Side-chain changes in a nanobody directed at a clostridial Fe-S metabolism protein

The target is an Fe-S metabolism associated domain-containing protein from Clostridia, and the sequence used may cover only one domain. The site is largely helical, with leucines and methionines set among glutamates and bordered by loops.

Target sequence: MDEKYQTDICRAEKKYIDSLFRLQDPGSQCEYLLMLGMEKPPLDSLRADRYRIGGCRTAIWLRAEDRDGMVHFYSDSDSLLVRGVLSILEELYQARTPEIIKSHPMRFLNYISDDVIYPEIKENGLSKCYQILARM

Starting nanobody (VHH) sequence: QVQLQESGGGLVQPGGSLRLSCAASGFTDKNMLLSWVRQAPGEGREWVSSISVKNDETFYAKSVKGRFTIARDNVKNTLYLLMDSLKSDDTAVYYCAKKVLREGKFDTSWGQGTQVTVSS

All structures and outcomes described here are computed predictions, and none is an experimental measurement. Residues are numbered sequentially along each chain, not by an antibody scheme.

In the starting design, binder Leu33, Phe59, Leu101 and Phe106 cover a helical surface that includes target Leu34, Met35 and Met38, while binder Lys99 forms a salt bridge with target Glu31. CDR2 meets the target segment from Asp78 to Leu81. This design is the initial running best.

The predicted verdict on E57T is a loss of binding. In CDR2, binder Glu57 rests against target Ser79 and hydrogen bonds both to it and to the backbone of Leu80. The threonine design yields no reliable pose, plausibly because the shorter side chain cannot reach these partners. Glu57 stays.

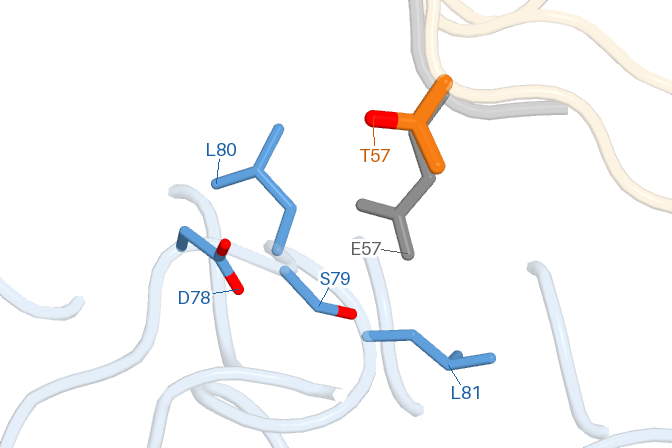
E57T laid onto the earlier pose near target Asp78 to Leu81, with the old side chain gray, the new one orange and target residues blue. Here and below, any dashes link polar atoms that lie close in one sampled model; the text counts only contacts that most of the models share.

E57A appears, in the model, to hurt binding. Alanine has no side-chain group that could replace the hydrogen bonds to target Ser79 and Leu80, and the binder again cannot be placed with confidence. The change is dropped.

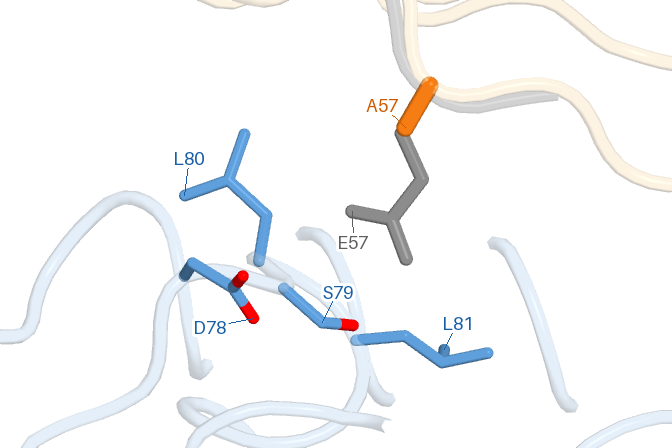
E57A laid onto the earlier pose, beside target Asp78, Ser79, Leu80 and Leu81.

S52T is classed as enhancing predicted affinity. Binder Ser52, in CDR2, only grazes target Leu80, and threonine grazes both Leu80 and Met38. The pose also shifts: binder Trp47 exchanges target Pro26 for Cys30 and Glu31, and binder Ser50 gains a hydrogen bond to Glu31. Binder Lys54 leaves target Leu80, and binder Asn55 loses its bond to the Asp78 backbone. The benefit may lie in this rearrangement as much as in contacts of the added methyl group. S52T is carried forward.

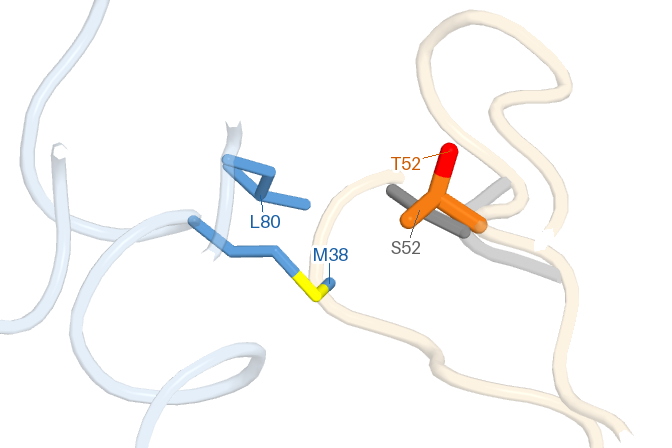
S52T near target Met38 and Leu80, with the old binder laid onto the new pose.

N31R+L33I makes predicted binding much stronger. In CDR1, Asn31 lightly contacts target Met35 and Met38, whereas Arg31 brushes Met38 and the oppositely charged Glu39. Binder Leu33 lies against target Glu31, Leu34 and Met35, while Ile33 has only hydrophobic partners, Leu34 and Met38. The pose moves again, seating binder Thr52 on target Leu34 and Leu80, returning binder Trp47 to Pro26, and breaking a hydrogen bond from binder Ser35 to Glu31. Charge pairing and hydrophobic fit may both contribute, but neither change is isolated. Both enter the running best.

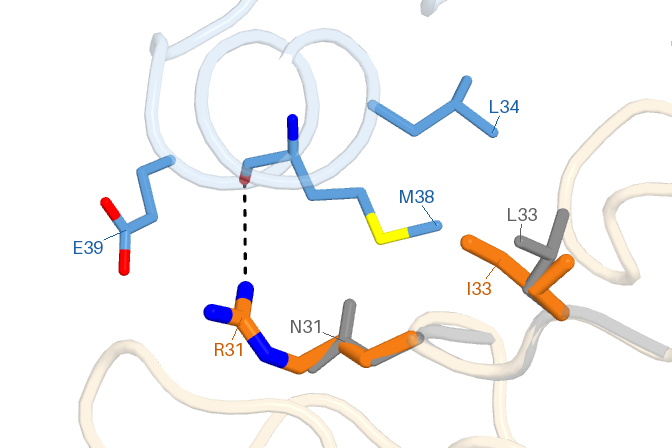
N31R+L33I near target Leu34, Met38 and Glu39, with the old binder laid onto the new pose.

In terms of computed binding, M32F+L101H is a large step backward from the running best. Binder residue 32 only skims target Met38 in either form. In CDR3, Leu101 spans target Met35, Met38 and Glu39, while histidine hydrogen bonds to Glu39 but gives up Met38. Binder Phe106 also loses Met38, and the bond from binder Asn55 to target Asp78, present again in the running best, breaks. Poorer methionine coverage is a possible cause, although Phe32 may share the blame. Neither change is kept.

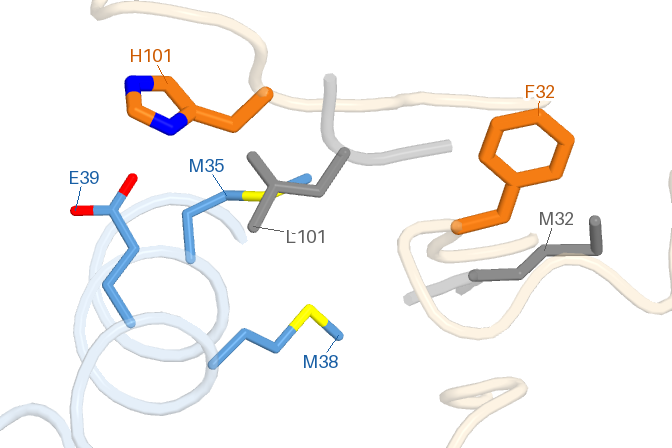
M32F+L101H beside target Met35, Met38 and Glu39.

The binder bearing G104V is predicted to engage the target far less tightly than the running best does. Gly104, in CDR3, makes only marginal contact with target Met35 and Glu39, and the valine design has no dependable pose. The contacts do not explain the loss, though the loop may need glycine's small size or backbone freedom. Gly104 is retained.

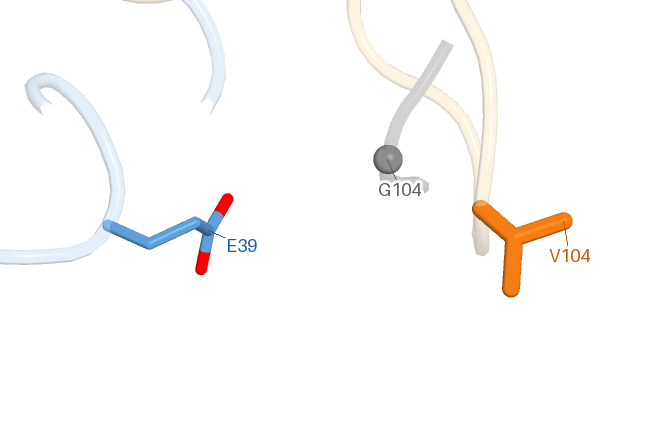
G104V beside target Glu39.

For R31L+E57P, the computed verdict is a large loss. Leucine removes the positive charge near target Glu39, while proline removes the carboxylate facing Ser79 and Leu80 and constrains the CDR2 backbone. No trustworthy pose emerges, and either change could be responsible. Both are discarded.

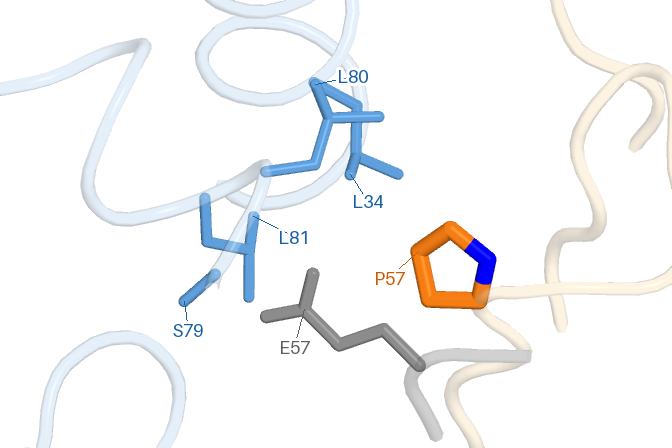
E57P beside target Leu34, Ser79, Leu80 and Leu81.

E57Q+K99G seems to hurt modelled binding severely. Glutamine keeps the length of binder Glu57 but not its charge, and glycine removes the CDR3 lysine that pairs with target Glu31. With two polar anchors altered and the pose uncertain, their shares cannot be separated. The running best is unchanged.

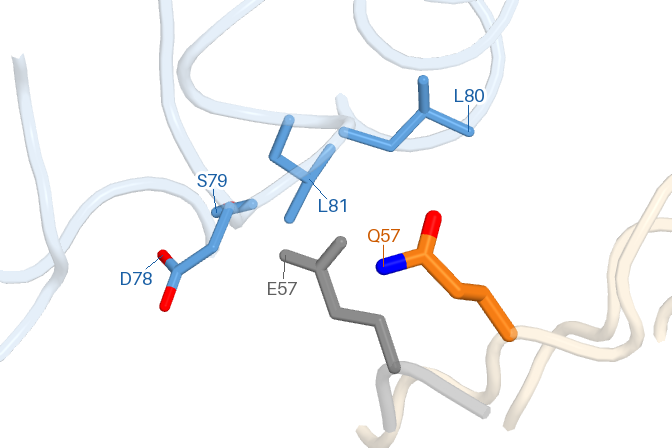
E57Q beside target Asp78, Ser79, Leu80 and Leu81.

R31W is classed as strongly reducing predicted affinity. Binder Arg31 touches target Met38 and Glu39 only lightly, yet the tryptophan design cannot be positioned reliably. This single change suggests that a flexible cation suits this acidic edge better than a bulky neutral ring. Arg31 stays.

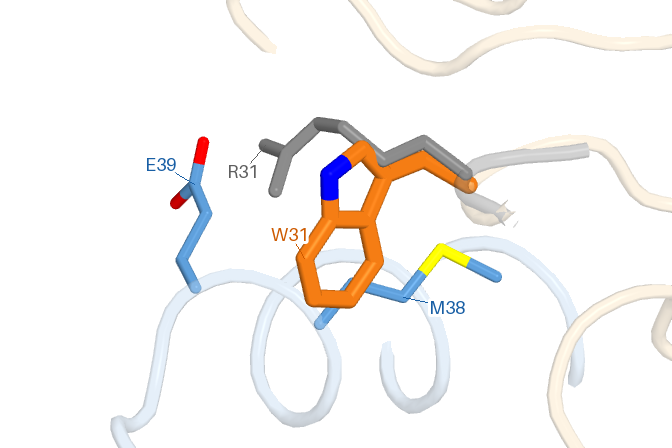
R31W laid onto the earlier pose, near target Met38 and Glu39.

M32I+F106L makes predicted binding weaker. Binder residue 32 again remains in glancing contact with target Met38. In CDR3, Phe106 lies across target Glu31, Met35 and Met38, but leucine reaches only Glu31. The smaller side chain probably leaves the methionines underpacked, although an effect of Ile32 cannot be excluded. The pair is set aside.

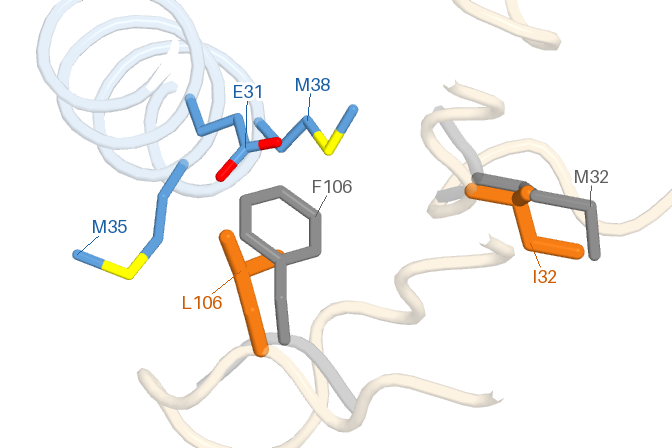
M32I+F106L beside target Glu31, Met35 and Met38.

For expected binding, R31G+T52V is a long step back from the running best. Glycine removes the arginine near target Glu39. Valine preserves the branched shape with which binder Thr52 meets target Leu34 and Leu80, but lacks its hydroxyl. No firm pose is available to show which matters more, and neither change is adopted.

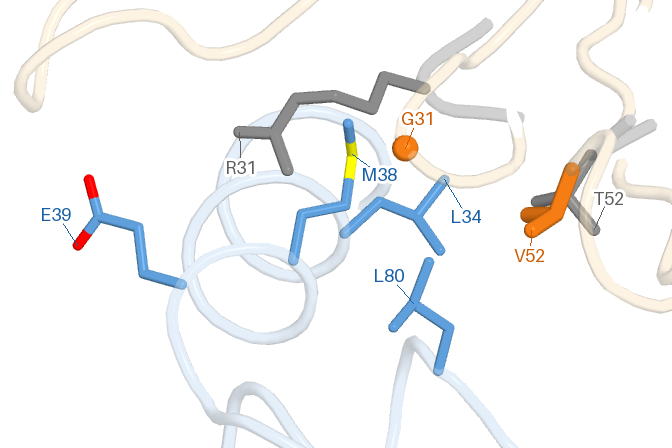
R31G+T52V beside target Leu34, Met38, Glu39 and Leu80.

The binder bearing L101N is modelled as holding the target less tightly than the running best does. Asn101 keeps contact with target Met35 and hydrogen bonds to Glu39, but both it and binder Phe106 lose Met38. This repeats the histidine pattern in a single change, suggesting that the polar bond does not repay the lost hydrophobic packing. Leu101 remains.

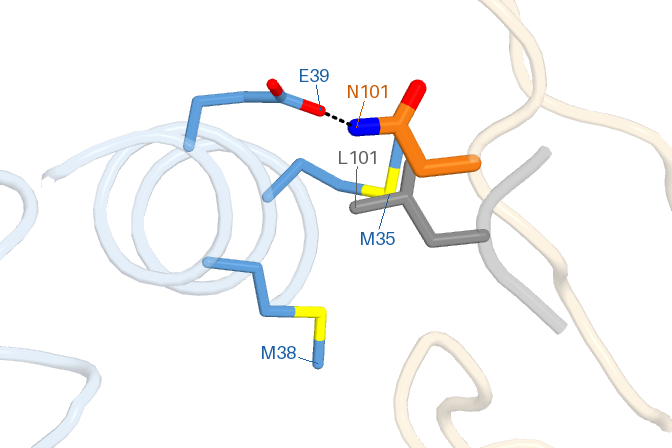
L101N beside target Met35, Met38 and Glu39.

The predicted verdict on K54L is a gain. Binder Lys54, in CDR2, rests on target Leu80 but brings its positive charge close to target Arg83. Leucine keeps the Leu80 contact with no charge, so relief of repulsion is the likely explanation. K54L joins the running best.

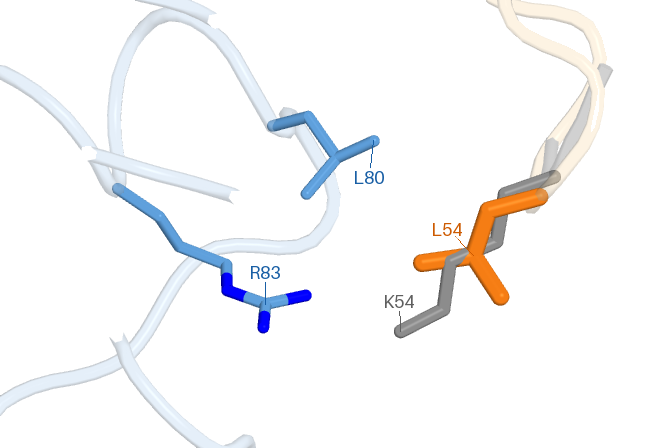
K54L beside target Leu80 and Arg83.

T52P appears to hurt computed binding. Binder Thr52 contacts both target Leu34 and Leu80, whereas proline keeps only Leu80. Binder Ser35 gains a hydrogen bond to target Glu31, but binder Asn55 loses its bond to Asp78 and binder Phe106 leaves Met38. The rigid ring may alter how CDR2 sits, with effects across the interface. Thr52 is retained.

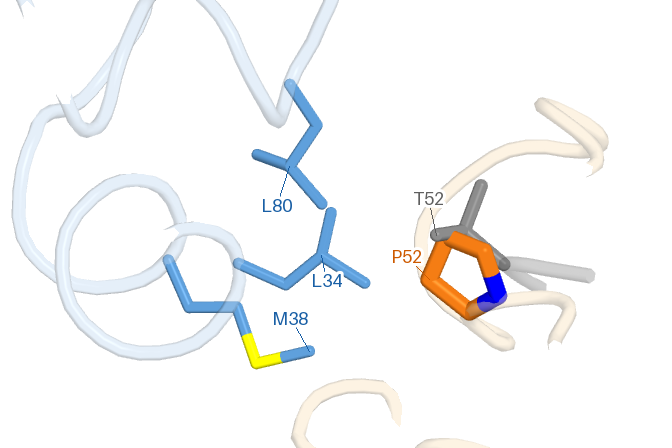
T52P beside target Leu34, Met38 and Leu80.

E57S is classed as greatly reducing predicted affinity. Serine makes no lasting target contact, so the hydrogen bonds to target Ser79 and Leu80 disappear. Also lost are a salt bridge that binder Arg31 makes with target Glu39 in the running best, the bond from binder Asn55 to Asp78, and the packing of binder Leu101 on Met38. New bonds from binder Ser35 and Ser50 to target Glu31 evidently do not compensate, which suggests that Glu57 helps position the whole binder. The change is rejected.

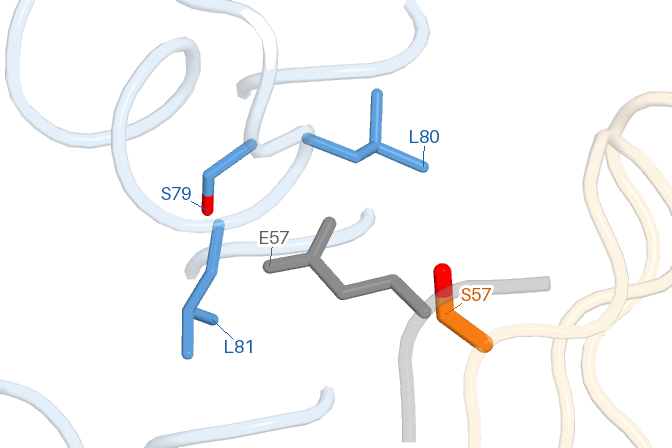
E57S beside target Ser79, Leu80 and Leu81.

The best design in the series carries N31R+L33I+S52T+K54L. Its predicted binding is far better than that of the starting design, and its interface is modelled with confidence.

Final sequence: QVQLQESGGGLVQPGGSLRLSCAASGFTDKRMILSWVRQAPGEGREWVSSITVLNDETFYAKSVKGRFTIARDNVKNTLYLLMDSLKSDDTAVYYCAKKVLREGKFDTSWGQGTQVTVSS

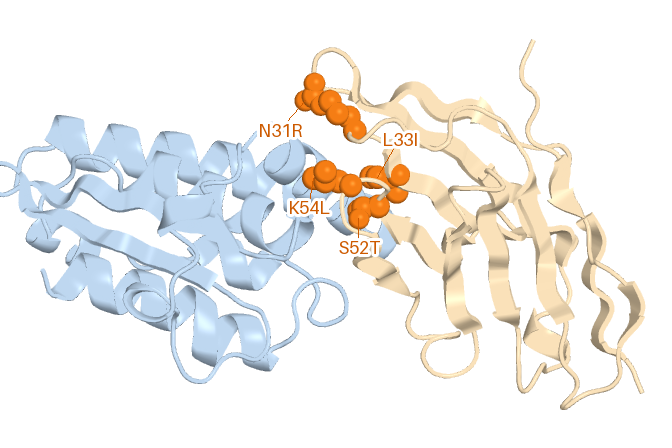
The final complex, with the target pale blue, the binder pale orange and side chains that differ from the start as orange spheres.

The predictions favor a hydrophobic center held by specific polar contacts. On the binder, Ile33, Phe59, Leu101 and Phe106 cover target Leu34, Met35 and Met38, the small branched Thr52 bridges Leu34 and Leu80, and uncharged Leu54 meets Leu80. Binder Glu57 appears to be a key anchor to target Ser79 and the Leu80 backbone, since every design replacing it fares worse. The binder's cationic Arg31 and Lys99 pair with target Glu39 and Glu31, respectively. Binder Asn55 and framework Trp47, Lys62 and Lys65 add further contacts but, like Phe59, are not varied here.

The predictions argue against shortening binder Glu57, putting polar residues at 101, or placing tryptophan at 31, proline at 52 or valine at 104, and less directly against shrinking Phe106. They favor keeping target Met38 covered and directing positive charge toward the target's glutamates, away from Arg83.